# Fitting a minibinder to a Streptomyces serine/threonine protein kinase

The chemical problem at this site on a Streptomyces serine/threonine protein kinase was to satisfy very different surfaces at once. A polar helix carried lysine, glutamate and amide side chains, while the neighbouring strands offered aromatic and aliphatic groups bordered by charges of both signs.

Target sequence: MPPEGWRRDVKTGSEVHYTSPDAAQELAAKSSLARDDLMDSWQKSEENAQQGQQYRKIRLERTTFRGHPAVVWEYTFTLQGAPWHARLLGFTVEGKSYQINTWYWPDMEAEALQTYEKVRDTFTVL

Starting binder, 94 residues: LSYSELTKEEKELYKKAFRMMIKAYDEGAKDLKKVLKEVYSEFINHADSKEKVRELFVDFLDTFSNAAPPASMAFLRSLDGNPSYEEVVEILEQ

The two are predicted to dock like this:
Amino acid sequence: MPPEGWRRDVKTGSEVHYTSPDAAQELAAKSSLARDDLMDSWQKSEENAQQGQQYRKIRLERTTFRGHPAVVWEYTFTLQGAPWHARLLGFTVEGKSYQINTWYWPDMEAEALQTYEKVRDTFTVL
Amino acid sequence: LSYSELTKEEKELYKKAFRMMIKAYDEGAKDLKKVLKEVYSEFINHADSKEKVRELFVDFLDTFSNAAPPASMAFLRSLDGNPSYEEVVEILEQ
Repeated sequence: MPPEGWRRDVKTGSEVHYTSPDAAQELAAKSSLARDDLMDSWQKSEENAQQGQQYRKIRLERTTFRGHPAVVWEYTFTLQGAPWHARLLGFTVEGKSYQINTWYWPDMEAEALQTYEKVRDTFTVL
Repeated sequence: LSYSELTKEEKELYKKAFRMMIKAYDEGAKDLKKVLKEVYSEFINHADSKEKVRELFVDFLDTFSNAAPPASMAFLRSLDGNPSYEEVVEILEQ
């Protein structure tokens, strides 16, 4: 769970977004049936993200998470003149896709990563 | 929808829609619901069927949410009831 005071928005059935009180951090957890290759899906998102301001890829790579096939996508961009750093993790377990994603202002990196790692490390595949 | 399943025209539609939404968000547009309706109209103008329009638009909203979450959340919060992506379509079709 993120720290107290974050705004929680539930998208019916599959996605929860948390927004920090100062709006400088976003965290999302998602689940779905694994119909598409996550790499292909995130390449689609990347092509669209390039339409925004100052998109810069750090990595978009296949990896593993807890021994499962995974993809990481890390990038930076500008929105309303503010810099954003993104770290997305998606992985597949028994035909279901899960995502644990964070976006933050660079000034909040230490706090954002601490929160992200706690959520990631306590995440339970149901 | 995977990237490889989109036609060239559908890919360009997504890029146009993304630019419309980001421009509105960056400029501080006062009526984000109106912007969503305008974007949805672009999908309607493209489509072979009502079912395809809905499929593409829902997929686009998901794509946008991964690429620009602060903007995505602003658009969704402009709508009553904090809707799912499918529910957004129902709202815009009213």

All structures and binding outcomes here were computed, not measured. Each step edited the best design so far, called the parent, and edits always refer to the binder.

## The target's polar helix and its surroundings

Step 1, L6F+D59Y, gave a variant predicted to engage the target about as strongly as the parent did. The binder's Phe6, in the N-terminal loop, rested on target Lys44 as leucine had. In binder helix 3, Tyr59 traded the aspartate's salt bridge with Lys44 for a hydrogen bond to target Ser41. That bridge therefore seemed dispensable, at least in this combination.

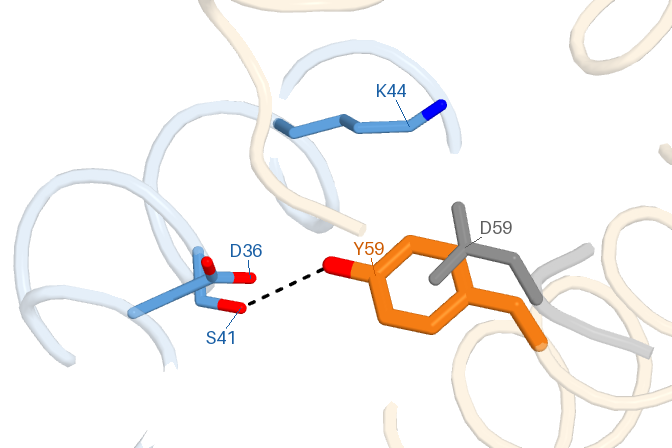
D59Y near target Asp36, Ser41 and Lys44, with the old side chain gray, the new one orange and target residues blue. Throughout, dashed lines are the polar contacts of just the one model drawn; the description keeps to bonds found in a majority of the models.

In step 2, F18M+D59W, predicted affinity sank below the parent's. Phe18 in binder helix 1 had covered target Asn48, Ala49 and Gln51, whereas methionine found no lasting contact. Binder Trp59 gave up the bridge to target Lys44 and made nothing in its place. Either loss could have contributed.

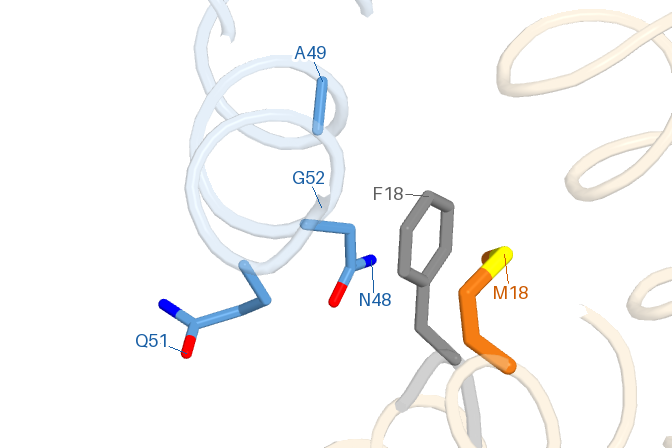
F18M beside target Asn48, Ala49, Gln51 and Gly52.

For step 3, F18Y+T63S, the computation placed the variant level with the parent. Binder Tyr18 kept the ring's packing against target Asn48, Ala49 and Gln51. In binder helix 3, Thr63 had leaned on target Lys44, Ser45 and Asn48, and the smaller serine instead hydrogen-bonded to Ser45 and Asn48. The pair looked tolerated but was not carried forward.

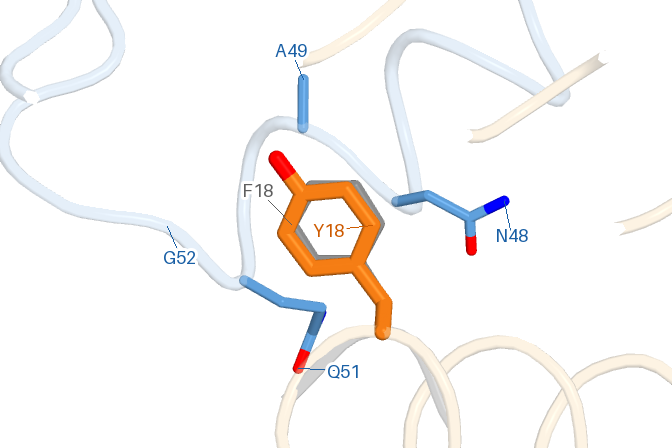
F18Y beside target Asn48, Ala49, Gln51 and Gly52.

Step 4 tested Y3W+P83V, and the predicted effect was neutral. Binder Trp3 lay against target Lys44, Glu47 and Asn48 but lacked tyrosine's hydrogen bond to Glu47, and binder Lys15 lost its salt bridge to that glutamate. Broader packing may have offset those losses. Binder loop position 83 only grazed target Lys11 with either side chain.

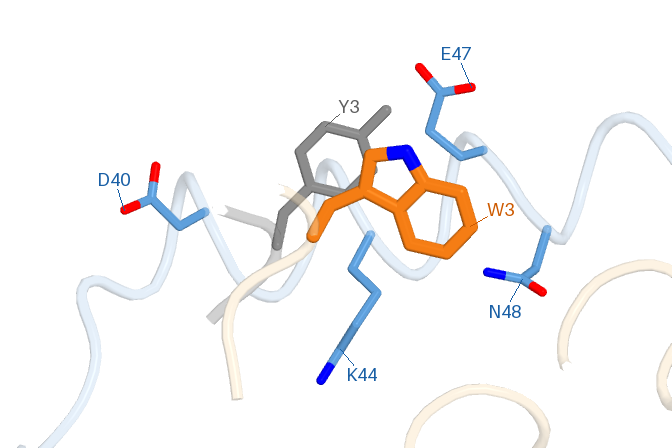
Y3W near target Asp40, Lys44, Glu47 and Asn48.

With K50P+T63N in step 5, the binder's hold was expected to stay about the same. Binder position 50 had no stable target partner before or after. Binder Asn63 hydrogen-bonded to target Ser45 and Asn48, as serine had, suggesting that this spot accepted several small polar side chains.

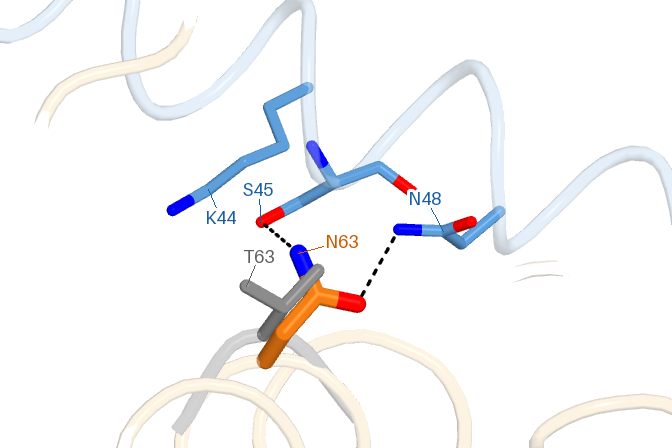
T63N beside target Lys44, Ser45 and Asn48.

The F18Q+P70R variant of step 6 was modelled as binding about as strongly as the parent. Binder Gln18 still reached target Asn48 and Gln51 but no longer Ala49. In binder helix 4, Arg70 kept proline's contact with target Trp84, left Leu79 and formed a salt bridge with Glu26. That bridge may have compensated for the missing ring, although the paired edits left this unresolved.

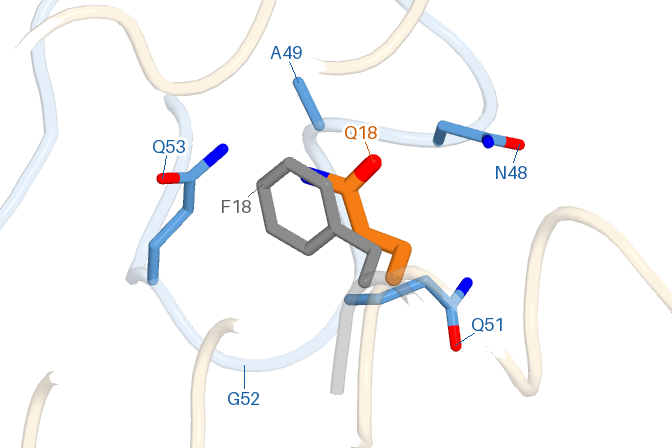
F18Q beside target Asn48, Ala49, Gln51, Gly52 and Gln53.

In step 7, Y3R, predicted affinity stayed level with the parent's. Binder Tyr3 had packed against target Lys44 and Glu47 and hydrogen-bonded to the latter, while arginine only brushed Asp36 and Lys44. Those tyrosine contacts apparently contributed little, and the starting design remained the parent.

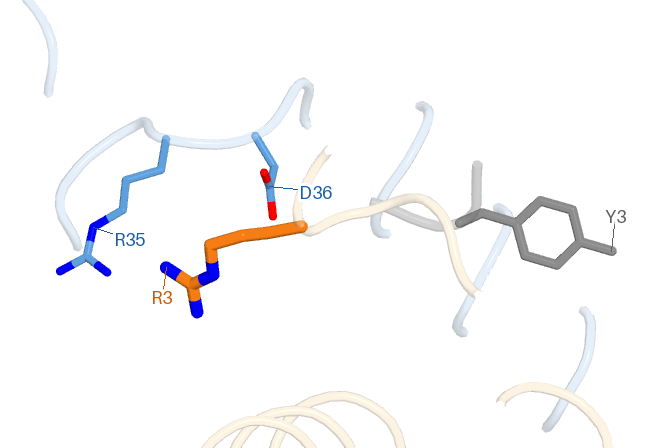
Y3R near target Arg35 and Asp36, with the old binder laid onto the new pose.

Step 8, K11R+T63S, was placed above the parent in predicted binding. In binder helix 1, Lys11 had lacked a steady partner, and arginine just reached target Glu47. Binder Ser63 again exchanged packing for hydrogen bonds to target Ser45 and Asn48, while binder Asn66 settled against target Leu88. A small hydroxyl plausibly suited the polar helix, but T63S had been neutral alongside F18Y, and neither edit was tested alone. Both were carried forward.

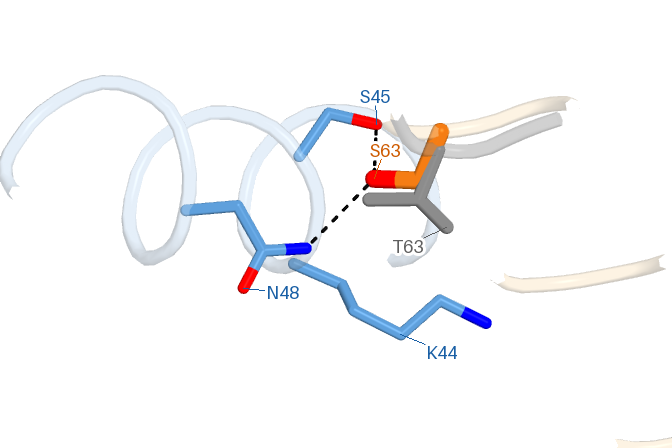
T63S beside target Lys44, Ser45 and Asn48.

## The target's strands and the binder's loops

Step 9 evaluated P70G, and the prediction was unfavorable. The binder's proline ring had nestled against target Leu79 and Trp84, whereas glycine made only a glancing contact with Glu26. Since arginine had kept the Trp84 contact in a neutral variant, the likely lesson was that this position needed a side chain covering that tryptophan.

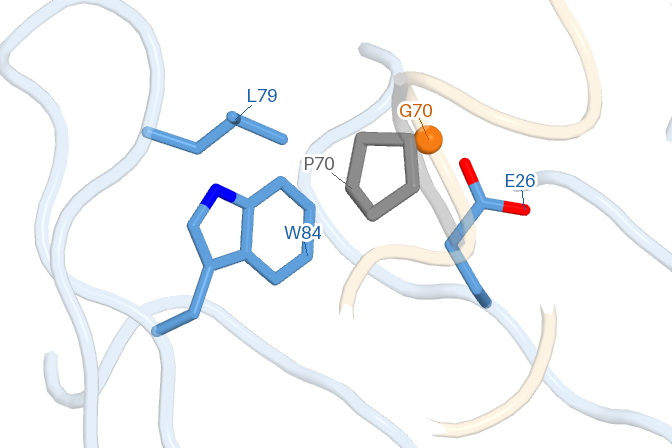
P70G near target Glu26, Leu79 and Trp84.

With R77E in step 10, the binder's hold was predicted to loosen. Arg77 in binder helix 4 had sat near the like charge of target Arg7, but it also packed against that residue, formed a salt bridge with Asp9 and hydrogen-bonded to Thr19. Glutamate paired with Arg7 and lost the rest. Relieving the apparent repulsion seemed worth less than the network it dismantled.

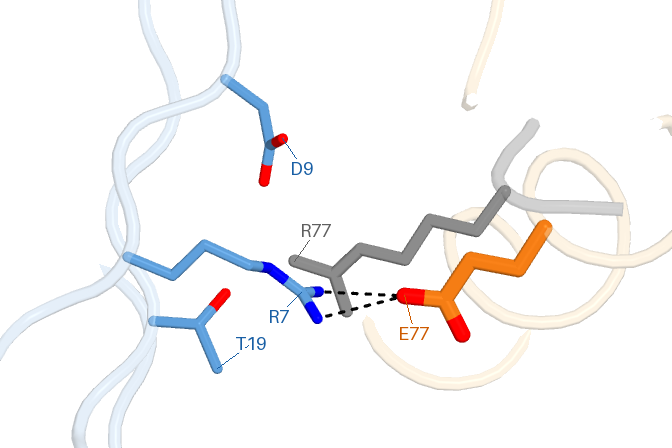
R77E among target Arg7, Asp9 and Thr19.

Step 11, Y3F, produced a variant expected to engage the target as strongly as the parent did. In this parent, binder Tyr3 lay on target Asp36, and phenylalanine lay on Lys44 instead. Such shifting partners suggested an adaptable loop with little need for the hydroxyl.

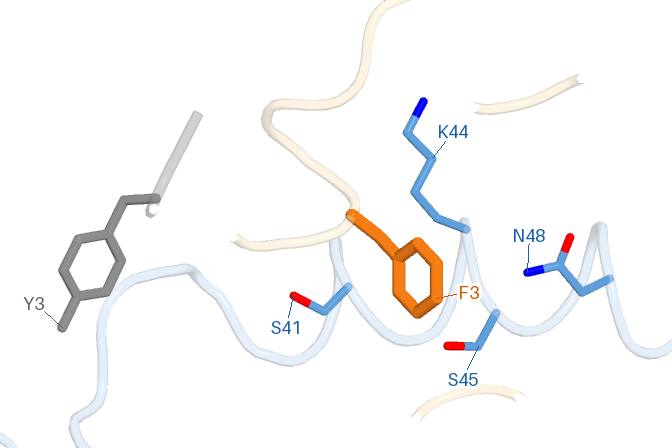
Y3F near target Ser41, Lys44, Ser45 and Asn48, with the old binder laid onto the new pose.

In step 12, N82L+S84R, computed affinity fell below the parent's. In the loop after binder helix 4, Leu82 replaced asparagine's hydrogen bond to target Lys11 with packing on Asp9, Val10 and Lys11. Binder Arg84 only skimmed target Thr12. A greasy group against charged residues may have been costly, as may extra positive charge near the lysine.

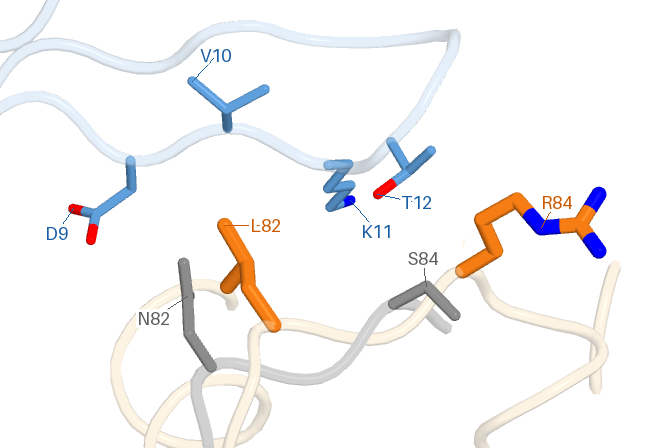
N82L+S84R beside target Asp9, Val10, Lys11 and Thr12.

For step 13, A68V, the prediction put the variant level with the parent. In the loop between binder helices 3 and 4, alanine had scarcely reached target Phe77, and the larger valine packed against it. Binder Asn66 meanwhile left target Leu88. The added hydrophobic contact brought no evident net benefit, so alanine stayed.

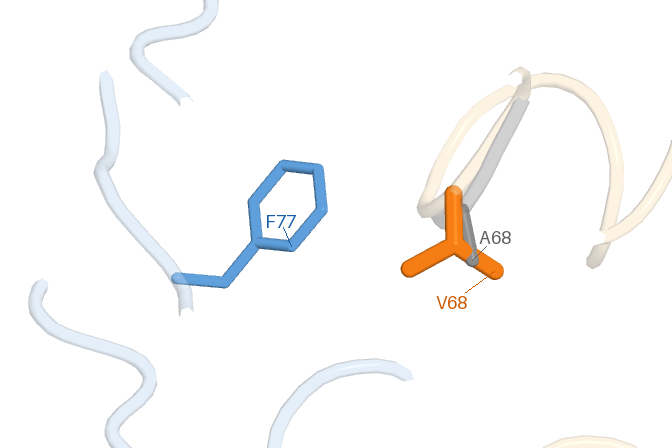
A68V beside target Phe77.

Step 14 tested M73R, and the computed effect was unfavorable. Met73 in binder helix 4 had lain across target Asp9 and His17. Arginine left Asp9 but added a hydrogen bond to His17 and a salt bridge with Glu26. The contacts alone did not explain the decline, though stripping water from a charged group may have cost more than the new bonds returned.

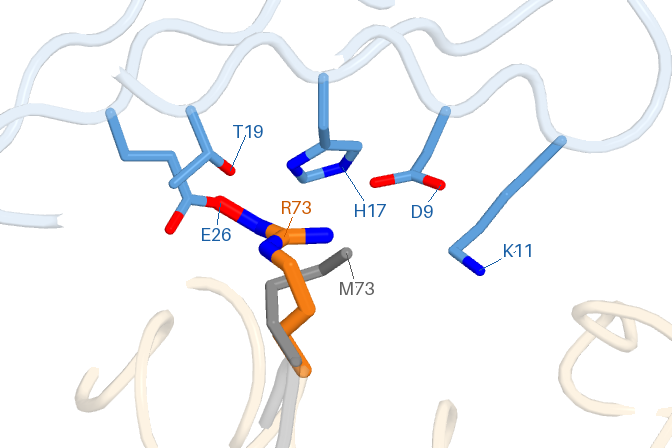
M73R among target Asp9, Lys11, His17, Thr19 and Glu26.

## Binder helix 1 against the polar helix

With F18E in step 15, the binder's grip was expected to weaken. Glutamate retained contact with target Asn48 and Gln51 but lost Ala49, and nothing else changed at the interface. This single edit suggested that a charged carboxylate was a poor substitute for a ring lying over amides and a methyl group.

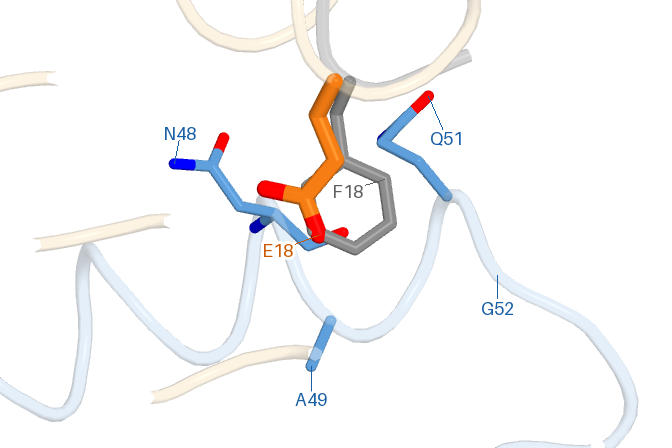
F18E beside target Asn48, Ala49, Gln51 and Gly52.

The R11W+D59H variant of step 16 was predicted to engage the target less strongly than the parent did. Where arginine had hardly reached the target, binder Trp11 packed against target Lys44, Glu47 and Asn48 and hydrogen-bonded to Glu47. However, binder His59 lost the bridge to target Lys44, and binder Ser63 lost its bond to target Ser45. Because step 1 had tolerated losing that bridge, its absence was probably not the whole explanation.

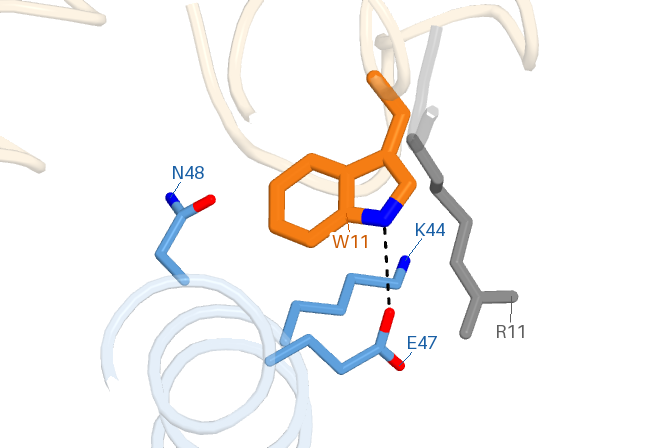
R11W beside target Lys44, Glu47 and Asn48.

In step 17, L6I+F18L, modelled affinity dropped below the parent's. Binder Ile6 largely withdrew from target Lys44, and binder Leu18 touched target Asn48 and Gln51 without covering Ala49. Both replacements were hydrophobic, so shape seemed to matter at one or both positions. New hydrogen bonds from binder Asn66 to target Gln99 and Asn101 did not rescue the variant.

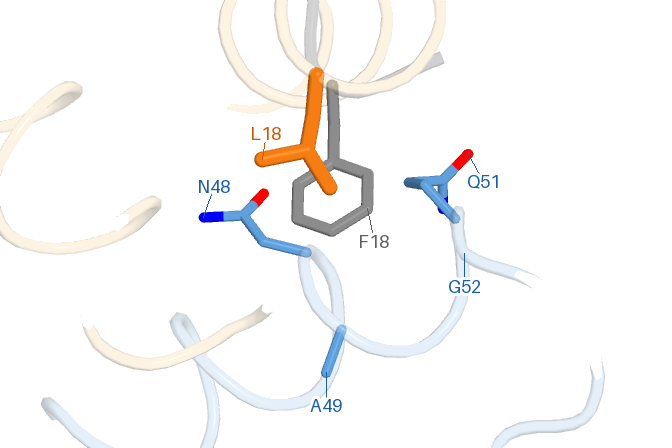
F18L beside target Asn48, Ala49, Gln51 and Gly52.

## The aromatic patch and its rim

Step 18, P69G, came out above the parent in computed binding. Pro69, at the start of binder helix 4, had rested on target Trp103. Glycine nearly relinquished that contact, but binder Pro70 took it up, and binder Ala67 regained a backbone hydrogen bond to target Tyr75. Removing the rigid ring plausibly let its neighbours seat better. P69G was carried forward.

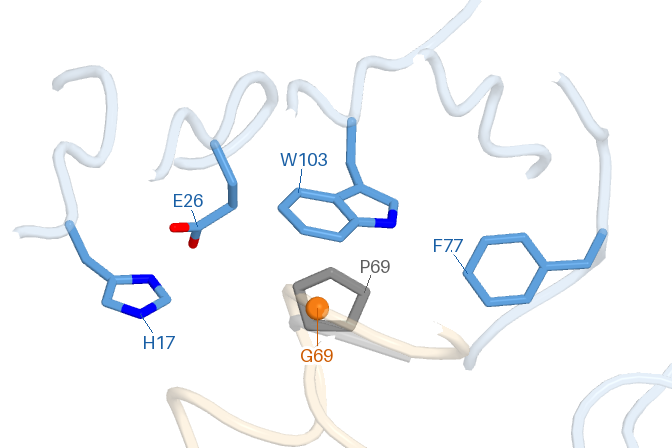
P69G near target His17, Glu26, Phe77 and Trp103.

Step 19 evaluated Y25L+D62E, and the prediction was favorable. In binder helix 1, Leu25 preserved tyrosine's packing on target Leu79 and Gln80, along with the backbone hydrogen bond to Gln80. In binder helix 3, the longer Glu62 formed a salt bridge with target Arg35, where aspartate had paired with Lys30. Either the new pairing or the smaller hydrophobic side chain could have helped, and both edits were kept.

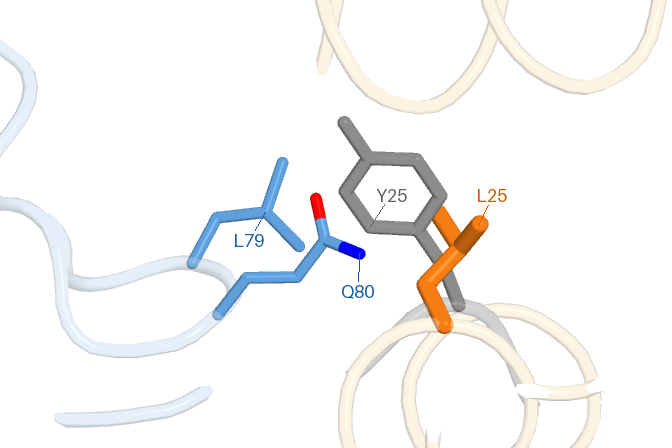
Y25L beside target Leu79 and Gln80.

## The whole interface

The best design was K11R+Y25L+D62E+T63S+P69G, predicted to bind far better than the starting binder.

Final sequence: LSYSELTKEERELYKKAFRMMIKALDEGAKDLKKVLKEVYSEFINHADSKEKVRELFVDFLESFSNAAGPASMAFLRSLDGNPSYEEVVEILEQ

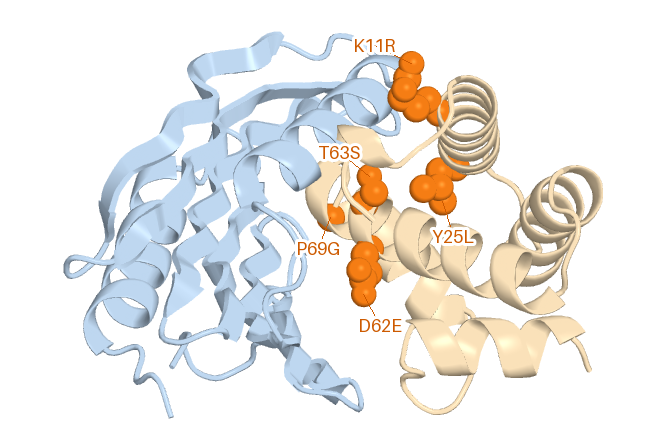
The final complex, with the target pale blue, the binder pale orange and side chains that differ from the start as orange spheres.

Along the target's polar helix, the predictions favored an aromatic ring at binder position 18, covering target Asn48, Ala49 and Gln51. Glutamate there hurt, methionine and leucine appeared in losing pairs, and glutamine was tolerated alongside P70R. The favored design also placed binder Ser63 against target Ser45 and Asn48, binder Glu62 against target Arg35, and arginine at binder position 11, though each arrived with another edit. Binder Asp59 remained a reasonable partner for target Lys44, while binder position 3 accepted varied side chains without gain.

Over the target's strands, the predictions favored a flexible glycine at binder position 69 followed by a proline covering target Trp84 and Trp103, with leucine sufficient at binder position 25. They also favored keeping the binder's uncharged Met73 over target His17, its Arg77 bonded to target Asp9 and Thr19, and its polar loop at positions 82 to 84. The binder changes to avoid here were glycine at 70, arginine at 73, charge reversal at 77 and the N82L+S84R pair, even where they offered a new salt bridge or extra packing.